The binder, a nanobody, covered a surface of the bacterial polymerase beta nucleotidyltransferase domain-containing protein formed by helices and an adjoining loop, with a mixture of hydrophobic, polar and charged side chains. All structures and outcomes described here were computed rather than measured.

Target sequence: MELNLTHISPLPTSVIEFIESLAKNINVNRIIVFGSRANSDYNKYSDLDLAIDAPSITKIEWLQIKEYAYYDVRTVIQISLIHYNINPLRLQNQILTTGKIIYVK

Starting nanobody sequence: QVQLVESGGGLVQAGGSLKVSCAASGRLASRHTMAWFRQAPGKEREFVSGINYYGNTEYADSVKGRFTISRDNTKNTVSLQMDSLKPEDTAVYYCAADKNYFSISVRPESYDYWGQGTQVTVSS

Predicted structure:
């Protein structure tokens, strides 16, 4: 499934470029939007909550992705990143049930 | 668009050293994961070394300890210092850029932008 941002738009250009970089990452299998933007009543200022399915990503690479989102994306929208694979199965299932898959490798 | 220009290739004696450089230009060029690939006549293009935005590096086993990749994000350049060169290192060396900022792929298919290559010849 190619990266699909249509159901969570609008997003700032810097955020779009960041998500595109994640979709190009060889360690990323899926990107799932959850929280406000996964529901029909979000607005352009709503937080962006991303769960990243990356079972083989190293701790160092994951930290670098989080650090990039915090320091380098430079946006008014708050970005929260969850490493899907290290969370309990109950939370993983909740993210898939209530979220929207926007990218599959 | 990112444009990549290699320089620094040439002829060197076995055991010698050579440095190749890649100048990158274009939007977000400093953010891209960069890599060197090489291709000898009759062979497939193979991964040599890569470096991500944060300076993490990877090396092919055949070059570990002899080659050093480095990056200057101020000048948008990536360099490959090649020491203890062997005739087997003779190839066209290509600079490549991946729109991904974090992981370093060994597969040429992962890279979106390519230079035209620079010839490195190691005589015995």
């Amino acid at each position: 499934m190619e990266l699909n941002l249509t159901h969570i738009s609008p997003l700032p250009t810097s955020v779009i470029e960041f998500i595109e970089s994640l979709a190009k990452n060889i360690n990323v299998n899926r990107i799932i939007v959850f929280g406000s933007r996964a529901n029909s009543d979000y607005n352009k200022y709503s937080d962006l909550d991303l769960a990243i399915d990356a079972p083989s990503i190293t701790k160092i690479e994951w930290l670098q992705i989080k650090e990039y989102a915090y320091y380098d994306v430079r946006t008014v929208i708050q970005i929260s990143l969850i490493h899907y694979n290290i969370n309990p199965l109950r939370l993983q299932n909740q993210i898939l049930t209530t979220g929207k898959i926007i990218y599959v490798k | 668009q990112v444009q990549l220009v290699e320089s620094g290739g040439g002829l060197v004696q076995a055991g010698g050293s050579l440095k190749v450089s890649c100048a990158a230009s274009g939007r977000l060029a400093s953010r891209h994961t960069m890599a060197w690939f090489r291709q000898a006549p009759g062979k497939e293009r193979e991964f040599v070394s890569g470096i991500n935005y944060y300076g993490n590096t990877e090396y092919a086993d055949s070059v570990k300890g002899r080659f050093t990749i480095s990056r200057d994000n101020t000048k948008n350049t990536v360099s490959l210092q090649m020491d203890s060169l062997k005739p087997e290192d003779t190839a066209v060396y290509y600079c490549a850029a991946d729109k991904n900022y974090f992981s370093i792929s060994v597969r040429p298919e992962s890279y979106d932008y390519w230079g035209q290559g620079t010839q490195v010849t190691v005589s015995s």

Residues were numbered sequentially along each chain, not by an antibody scheme. Initially, the nanobody's CDR1 reached the target's Glu17 and Tyr68, CDR2 met Gln64 and Tyr68, and CDR3 spanned both helices and the loop at Asn25 and Ile26. Each trial edited the parent sequence, meaning the best design up to that point, and was compared with it.

In trial 1, changing Ser103 to Val in CDR3 was predicted to weaken binding severely. The serine had hydrogen-bonded to the target's Asn25 and the backbone of Ile26, while its own backbone bonded to Glu61. The variant could not be placed reliably, perhaps because branched valine offered no hydroxyl to this polar site.

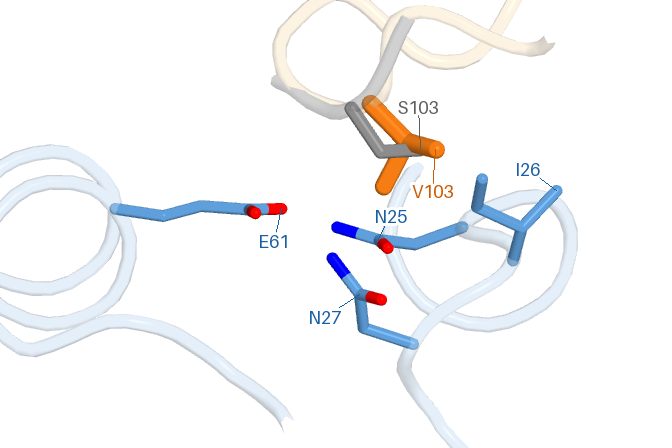
Ser103 to Val overlaid on the parent pose near Asn25, Ile26 and Glu61, with the old side chain gray, the new one orange and target residues blue. Here and below, any dashes link polar atoms that lie close in one sampled model; the discussion ignores those that don't recur across predictions.

Trial 2 changed Phe102 to Ile, also in CDR3, and the predicted effect was strongly negative. The ring had lain against the target's Phe18, Glu61, Gln64, Ile65 and Tyr68. No dependable pose emerged with isoleucine, suggesting that a smaller hydrophobic group could not stand in for a broad, flat ring.

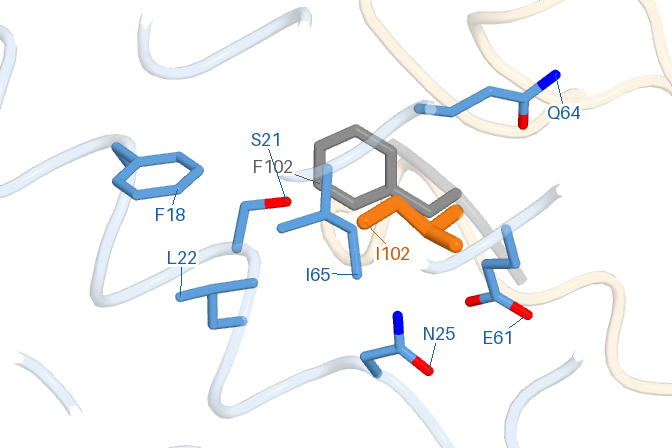
Phe102 to Ile overlaid on the parent pose near Phe18, Glu61, Gln64 and Ile65.

Editing Asn56 to Tyr in trial 3 was predicted to impair binding greatly. This CDR2 asparagine had hydrogen-bonded to the target's Gln64, and the variant's position on the target was uncertain. A bulky ring probably could not reproduce the reach and geometry of the short amide.

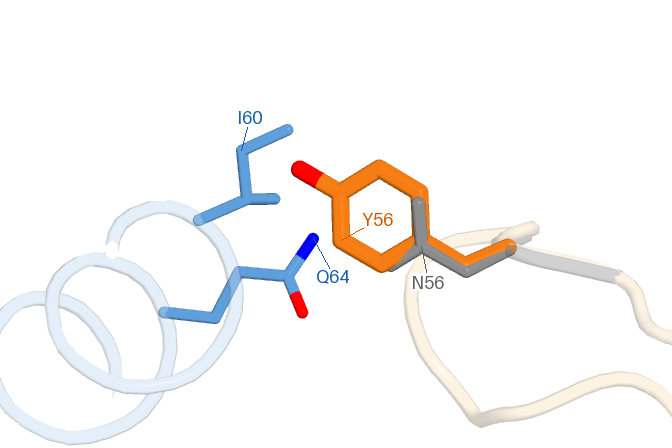
Asn56 to Tyr overlaid on the parent pose beside Ile60 and Gln64.

Trial 4 combined Phe102 to Ile with Arg107 to Leu in CDR3, a pair predicted to be very harmful. Arg107 had made no consistent contact with the target, and the complex again lacked a credible pose. Removing the phenylalanine had been enough for that in trial 2, so the leucine's own effect remained unknown.

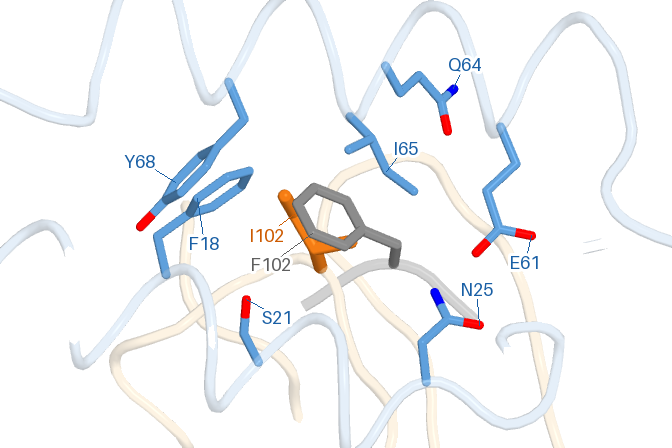
Phe102 to Ile near Phe18, Gln64, Ile65 and Tyr68.

His32 to Gln, the CDR1 edit of trial 5, was predicted to improve binding and was carried forward. Neither residue touched the target consistently, but the pose shifted. The binder's Glu58 now rested on Ile26 and hydrogen-bonded to Asn27, although it also approached the like-charged Glu61. In CDR1, Arg27 and Leu28 let go of Glu17, and Arg31 lost its hydrogen bond to Tyr68. The benefit therefore seemed indirect, arising from how the nanobody sat.

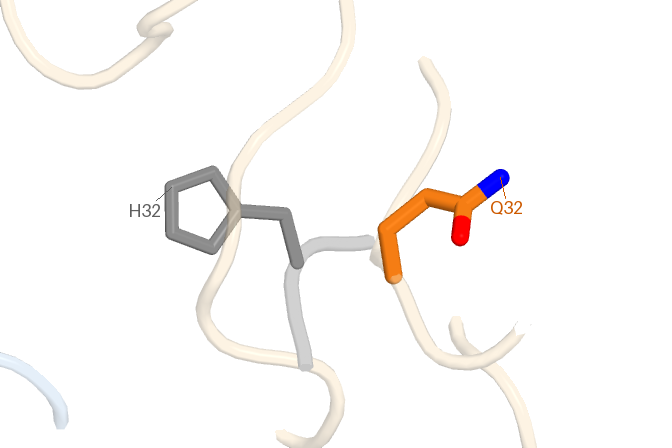
His32 to Gln, with no target residue near enough to draw.

In trial 6, Tyr101 to Pro in CDR3 was predicted to strengthen binding, and the variant became the parent sequence. Proline kept the tyrosine's packing against the target's Tyr68 but gave up its hydrogen bond to Asp72, which instead formed a salt bridge with the binder's Arg31. Ser103 and the backbone of Ser110 also gained contact with the target's Lys24. Proline may have steadied the loop while leaving room for the arginine.

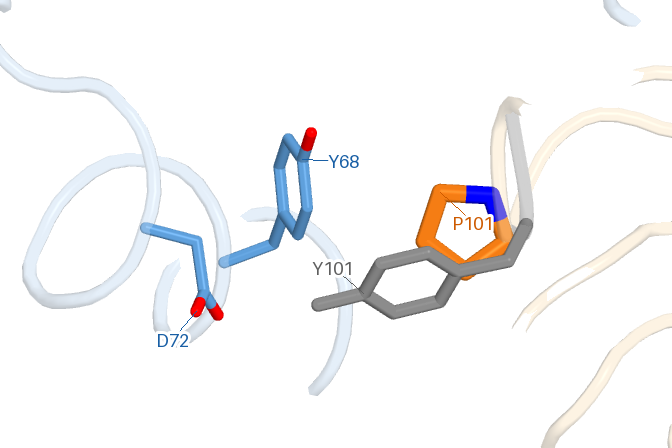
Tyr101 to Pro beside Tyr68 and Asp72.

Trial 7 changed Tyr54 to Asp in CDR2 and was predicted to diminish binding sharply. The tyrosine had leaned on the target's Gln64, whereas the variant found no well-defined placement. A short, charged side chain presumably could not supply the ring's packing surface.

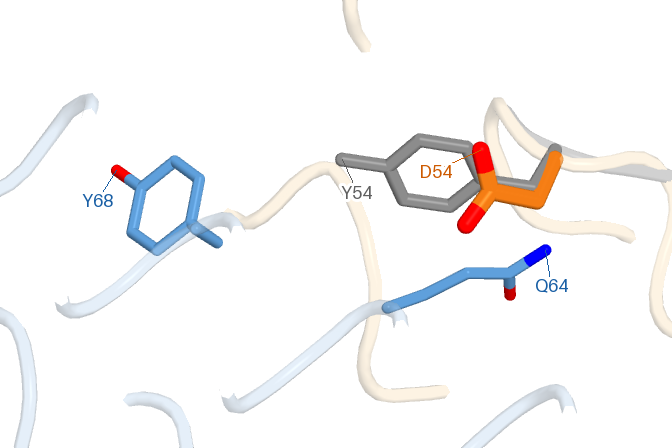
Tyr54 to Asp overlaid on the parent pose near Gln64 and Tyr68.

For Ser103 to Leu, in trial 8, the predicted effect was heavily negative. By this stage the serine hydrogen-bonded to the target's Asn25 and the backbone of Ser21, and nestled against Lys24 and Asn25. Leucine, like valine, left the pose unresolved, consistent with a tight site that needed a hydroxyl.

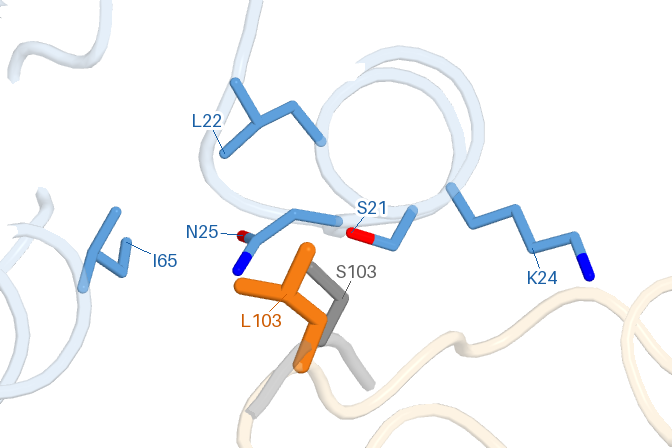
Ser103 to Leu among Ser21, Lys24 and Asn25.

Changing Val106 to Lys in trial 9 was predicted to weaken binding substantially. This CDR3 valine had made a hydrophobic contact with the target's Ile26, and no trustworthy complex was obtained without it. A long, flexible, charged side chain was probably a poor partner for isoleucine.

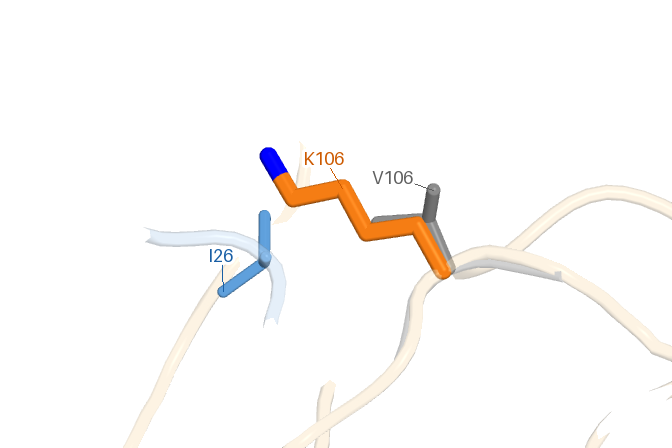
Val106 to Lys overlaid on the parent pose beside Ile26.

Trial 10 changed Ser103 to Asp, which was predicted to be highly harmful. The serine's hydrogen bonds to the target's Ser21 and Asn25 gave way to an uncertain pose. Polarity alone thus seemed insufficient: aspartate was larger and charged and, like valine and leucine, had no side-chain hydrogen-bond donor.

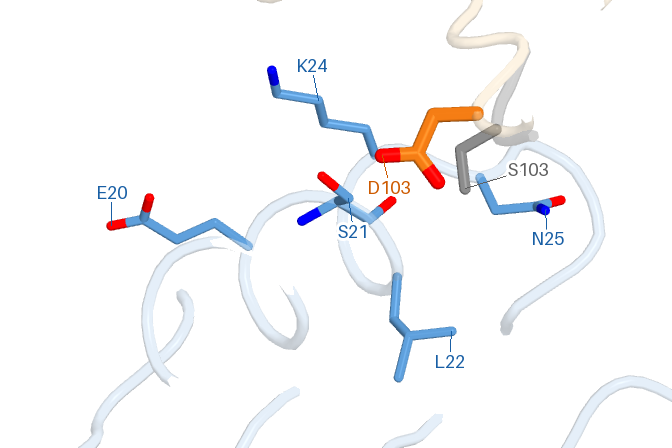
Ser103 to Asp overlaid on the parent pose near Glu20, Ser21, Lys24 and Asn25.

In trial 11, Ser110 to Asp in CDR3 was predicted to impair binding markedly. The serine had touched the target's Lys24 and hydrogen-bonded to it through the backbone. Although aspartate might have paired with the lysine, the variant could not be positioned reliably. Extra bulk or charge may have disturbed a site where the binder's Asp98 already provided an acidic partner.

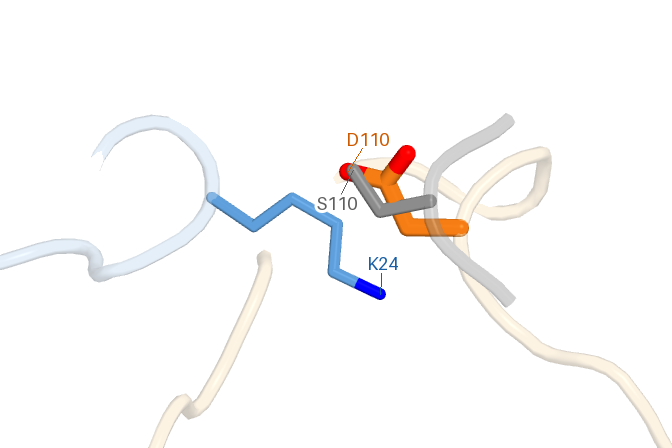
Ser110 to Asp beside Lys24.

Trial 12 paired Leu28 to Gly in CDR1 with Asn52 to Thr in CDR2. Together they were predicted to boost binding, and both entered the parent sequence. Neither position held a lasting contact with the target before or after, so the contacts did not explain the gain, and neither edit could be credited alone.

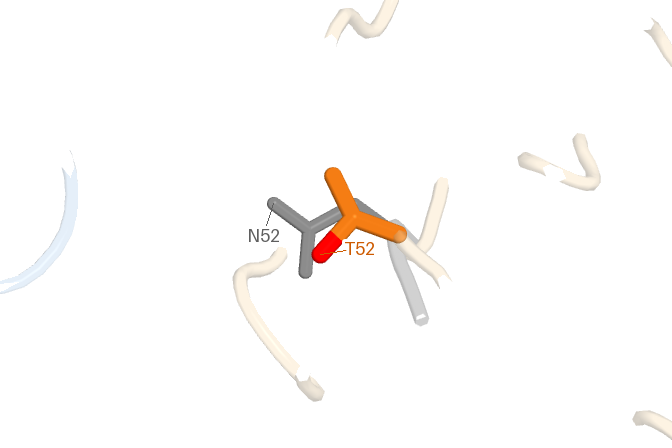
Asn52 to Thr, with no target residue within drawing range.

Phe102 to Leu, in trial 13, was predicted to diminish binding greatly. Leucine still met the target's Phe18, Ile65 and Tyr68 but no longer reached Ser21 and Leu22, and the salt bridge between the binder's Lys99 and the target's Glu17 disappeared. Together with the isoleucine result, this suggested that the site needed the full aromatic ring.

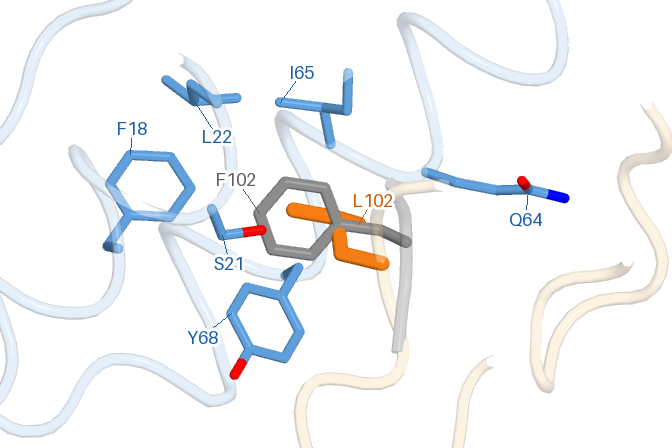
Phe102 to Leu among Phe18, Ser21, Leu22, Ile65 and Tyr68.

Trial 14 introduced Pro101 to Glu and Arg107 to Tyr, and the predicted effect was negative. Glutamate retained contact with the target's Tyr68 but brought a like charge close to Asp72, while tyrosine lost the hydrogen bond that Arg107 now made to the backbone of Ala23. The Arg31–Asp72 and Lys99–Glu17 salt bridges broke, and Ser103 no longer rested on Lys24. Repulsion was a plausible cause, but the edits' effects could not be separated.

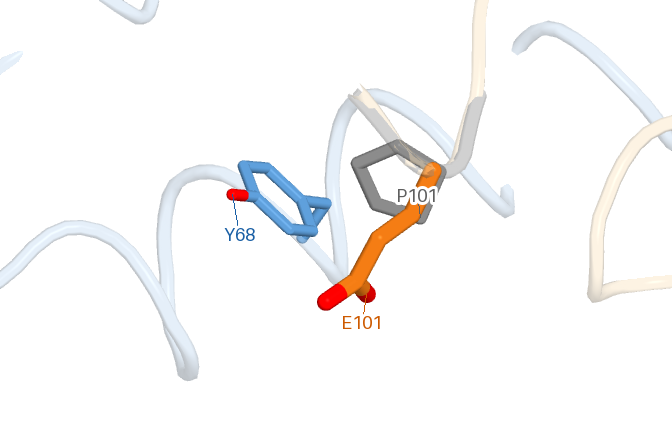
Pro101 to Glu beside Tyr68.

In trial 15, Tyr54 to Asn and Asn56 to His were together predicted to weaken binding drastically. Both CDR2 residues had engaged the target's Gln64, the first by packing and the second by a hydrogen bond, and the variant had no convincing pose. Either edit might have been responsible, since shortening residue 54 and placing a ring at 56 had each been unfavorable before.

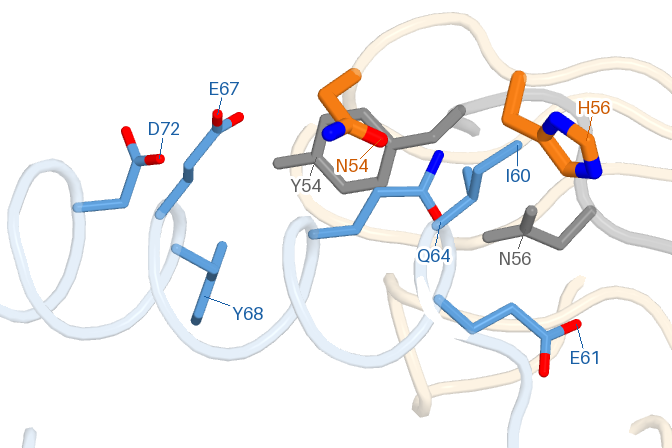
Tyr54 to Asn and Asn56 to His near Glu61, Gln64 and Tyr68.

Trial 16 changed Pro101 to Tyr, restoring the starting residue, and was predicted to be severely harmful. Tyrosine still lay against the target's Tyr68, but the binder's Arg31 and Lys99 lost their salt bridges to Asp72 and Glu17. The same losses had accompanied glutamate, suggesting that proline mattered less for its own contact than for organizing the residues around it.

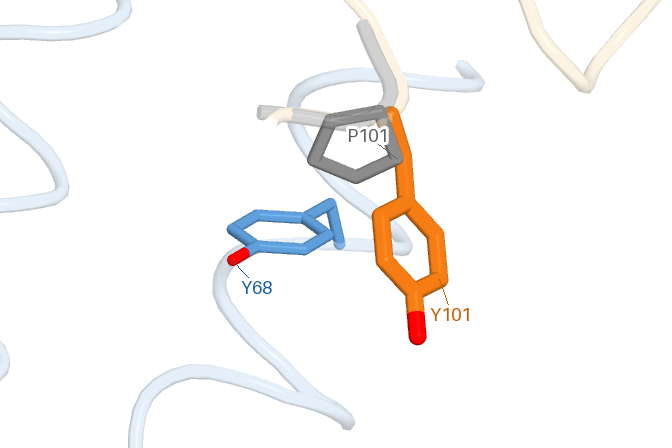
Pro101 to Tyr beside Tyr68.

Lys99 to Tyr and Ile104 to Val, made together in CDR3 in trial 17, were predicted to impair binding heavily. Lys99 had paired with the target's Glu17, and Ile104 had made a backbone-to-backbone hydrogen bond with Ile26. The variant's placement was unreliable. Tyrosine could not form the salt bridge, but valine might also have altered the loop, so the cause remained open.

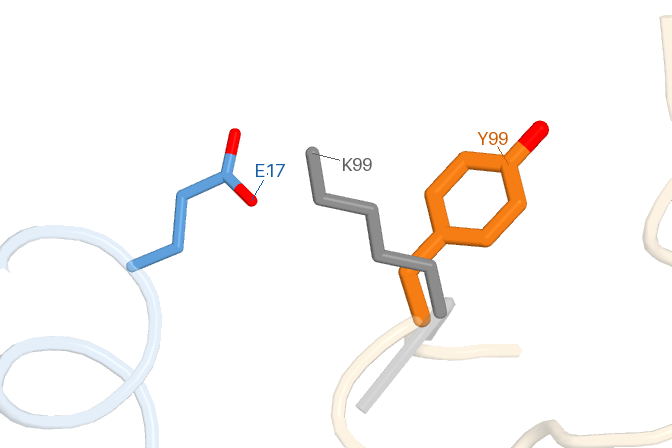
Lys99 to Tyr overlaid on the parent pose beside Glu17.

Trial 18 changed Ile104 to Phe alone, and the predicted effect was strongly negative. The isoleucine's hydrogen bond to the target's Ile26 had involved only backbone atoms, yet no reliable pose remained. That contact did not directly explain the result, although the isoleucine's shape may have helped hold the backbone in position.

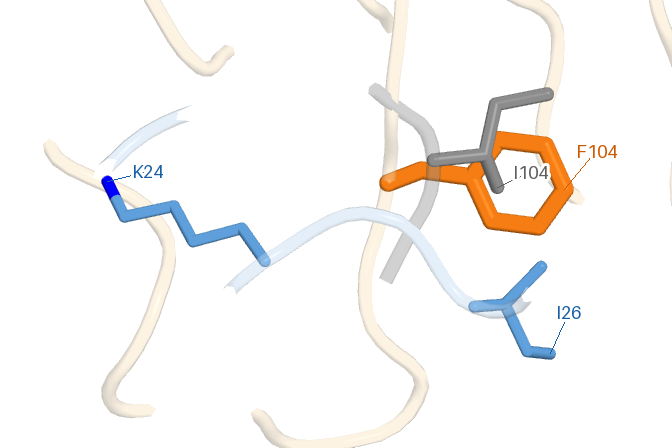
Ile104 to Phe near Lys24 and Ile26.

The best design overall was that of trial 12, carrying Leu28 to Gly, His32 to Gln, Asn52 to Thr and Tyr101 to Pro. It was predicted to bind far better than the starting nanobody, and its interface was modelled with confidence.

Final nanobody sequence: QVQLVESGGGLVQAGGSLKVSCAASGRGASRQTMAWFRQAPGKEREFVSGITYYGNTEYADSVKGRFTISRDNTKNTVSLQMDSLKPEDTAVYYCAADKNPFSISVRPESYDYWGQGTQVTVSS

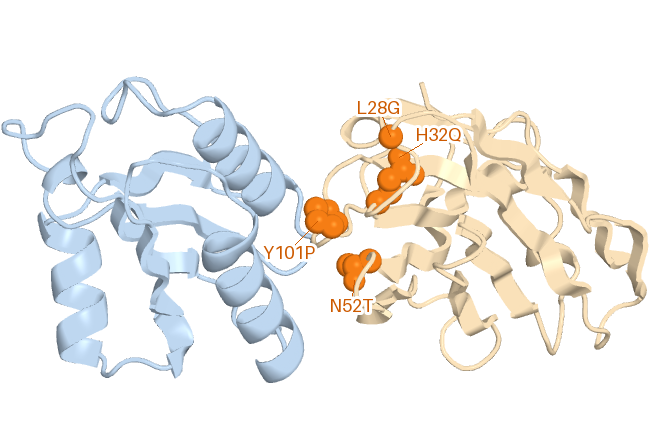
The whole final complex, with the target pale blue, the binder pale orange and side chains that differ from the start as orange spheres.

The predictions favored an interface centered on CDR3. The binder's Phe102 supplied an aromatic ring to the target's Phe18, Ser21, Leu22, Ile65 and Tyr68, and Ser103 supplied a small hydroxyl to Ser21 and Asn25. Ile104 and hydrophobic Val106 suited the target's Ile26, and small, neutral Ser110 suited Lys24. In CDR2, a ring at 54 and a short amide at 56 engaged Gln64. Complementary charges framed the site, with the binder's Arg31, Lys99 and Asp98 facing Asp72, Glu17 and Lys24, although none of these binder residues was edited alone. Proline at 101 appeared to support this arrangement, and Gln32 and the Gly28–Thr52 pair helped without steady target contact.

The predictions argued against aliphatic replacements at 102, larger or charged residues at 103, a ring at 56 or 104, lysine at 106 and tyrosine at 101. Added acids were also disfavored at 54 and 110 and, less certainly, at 101 beside the target's Asp72.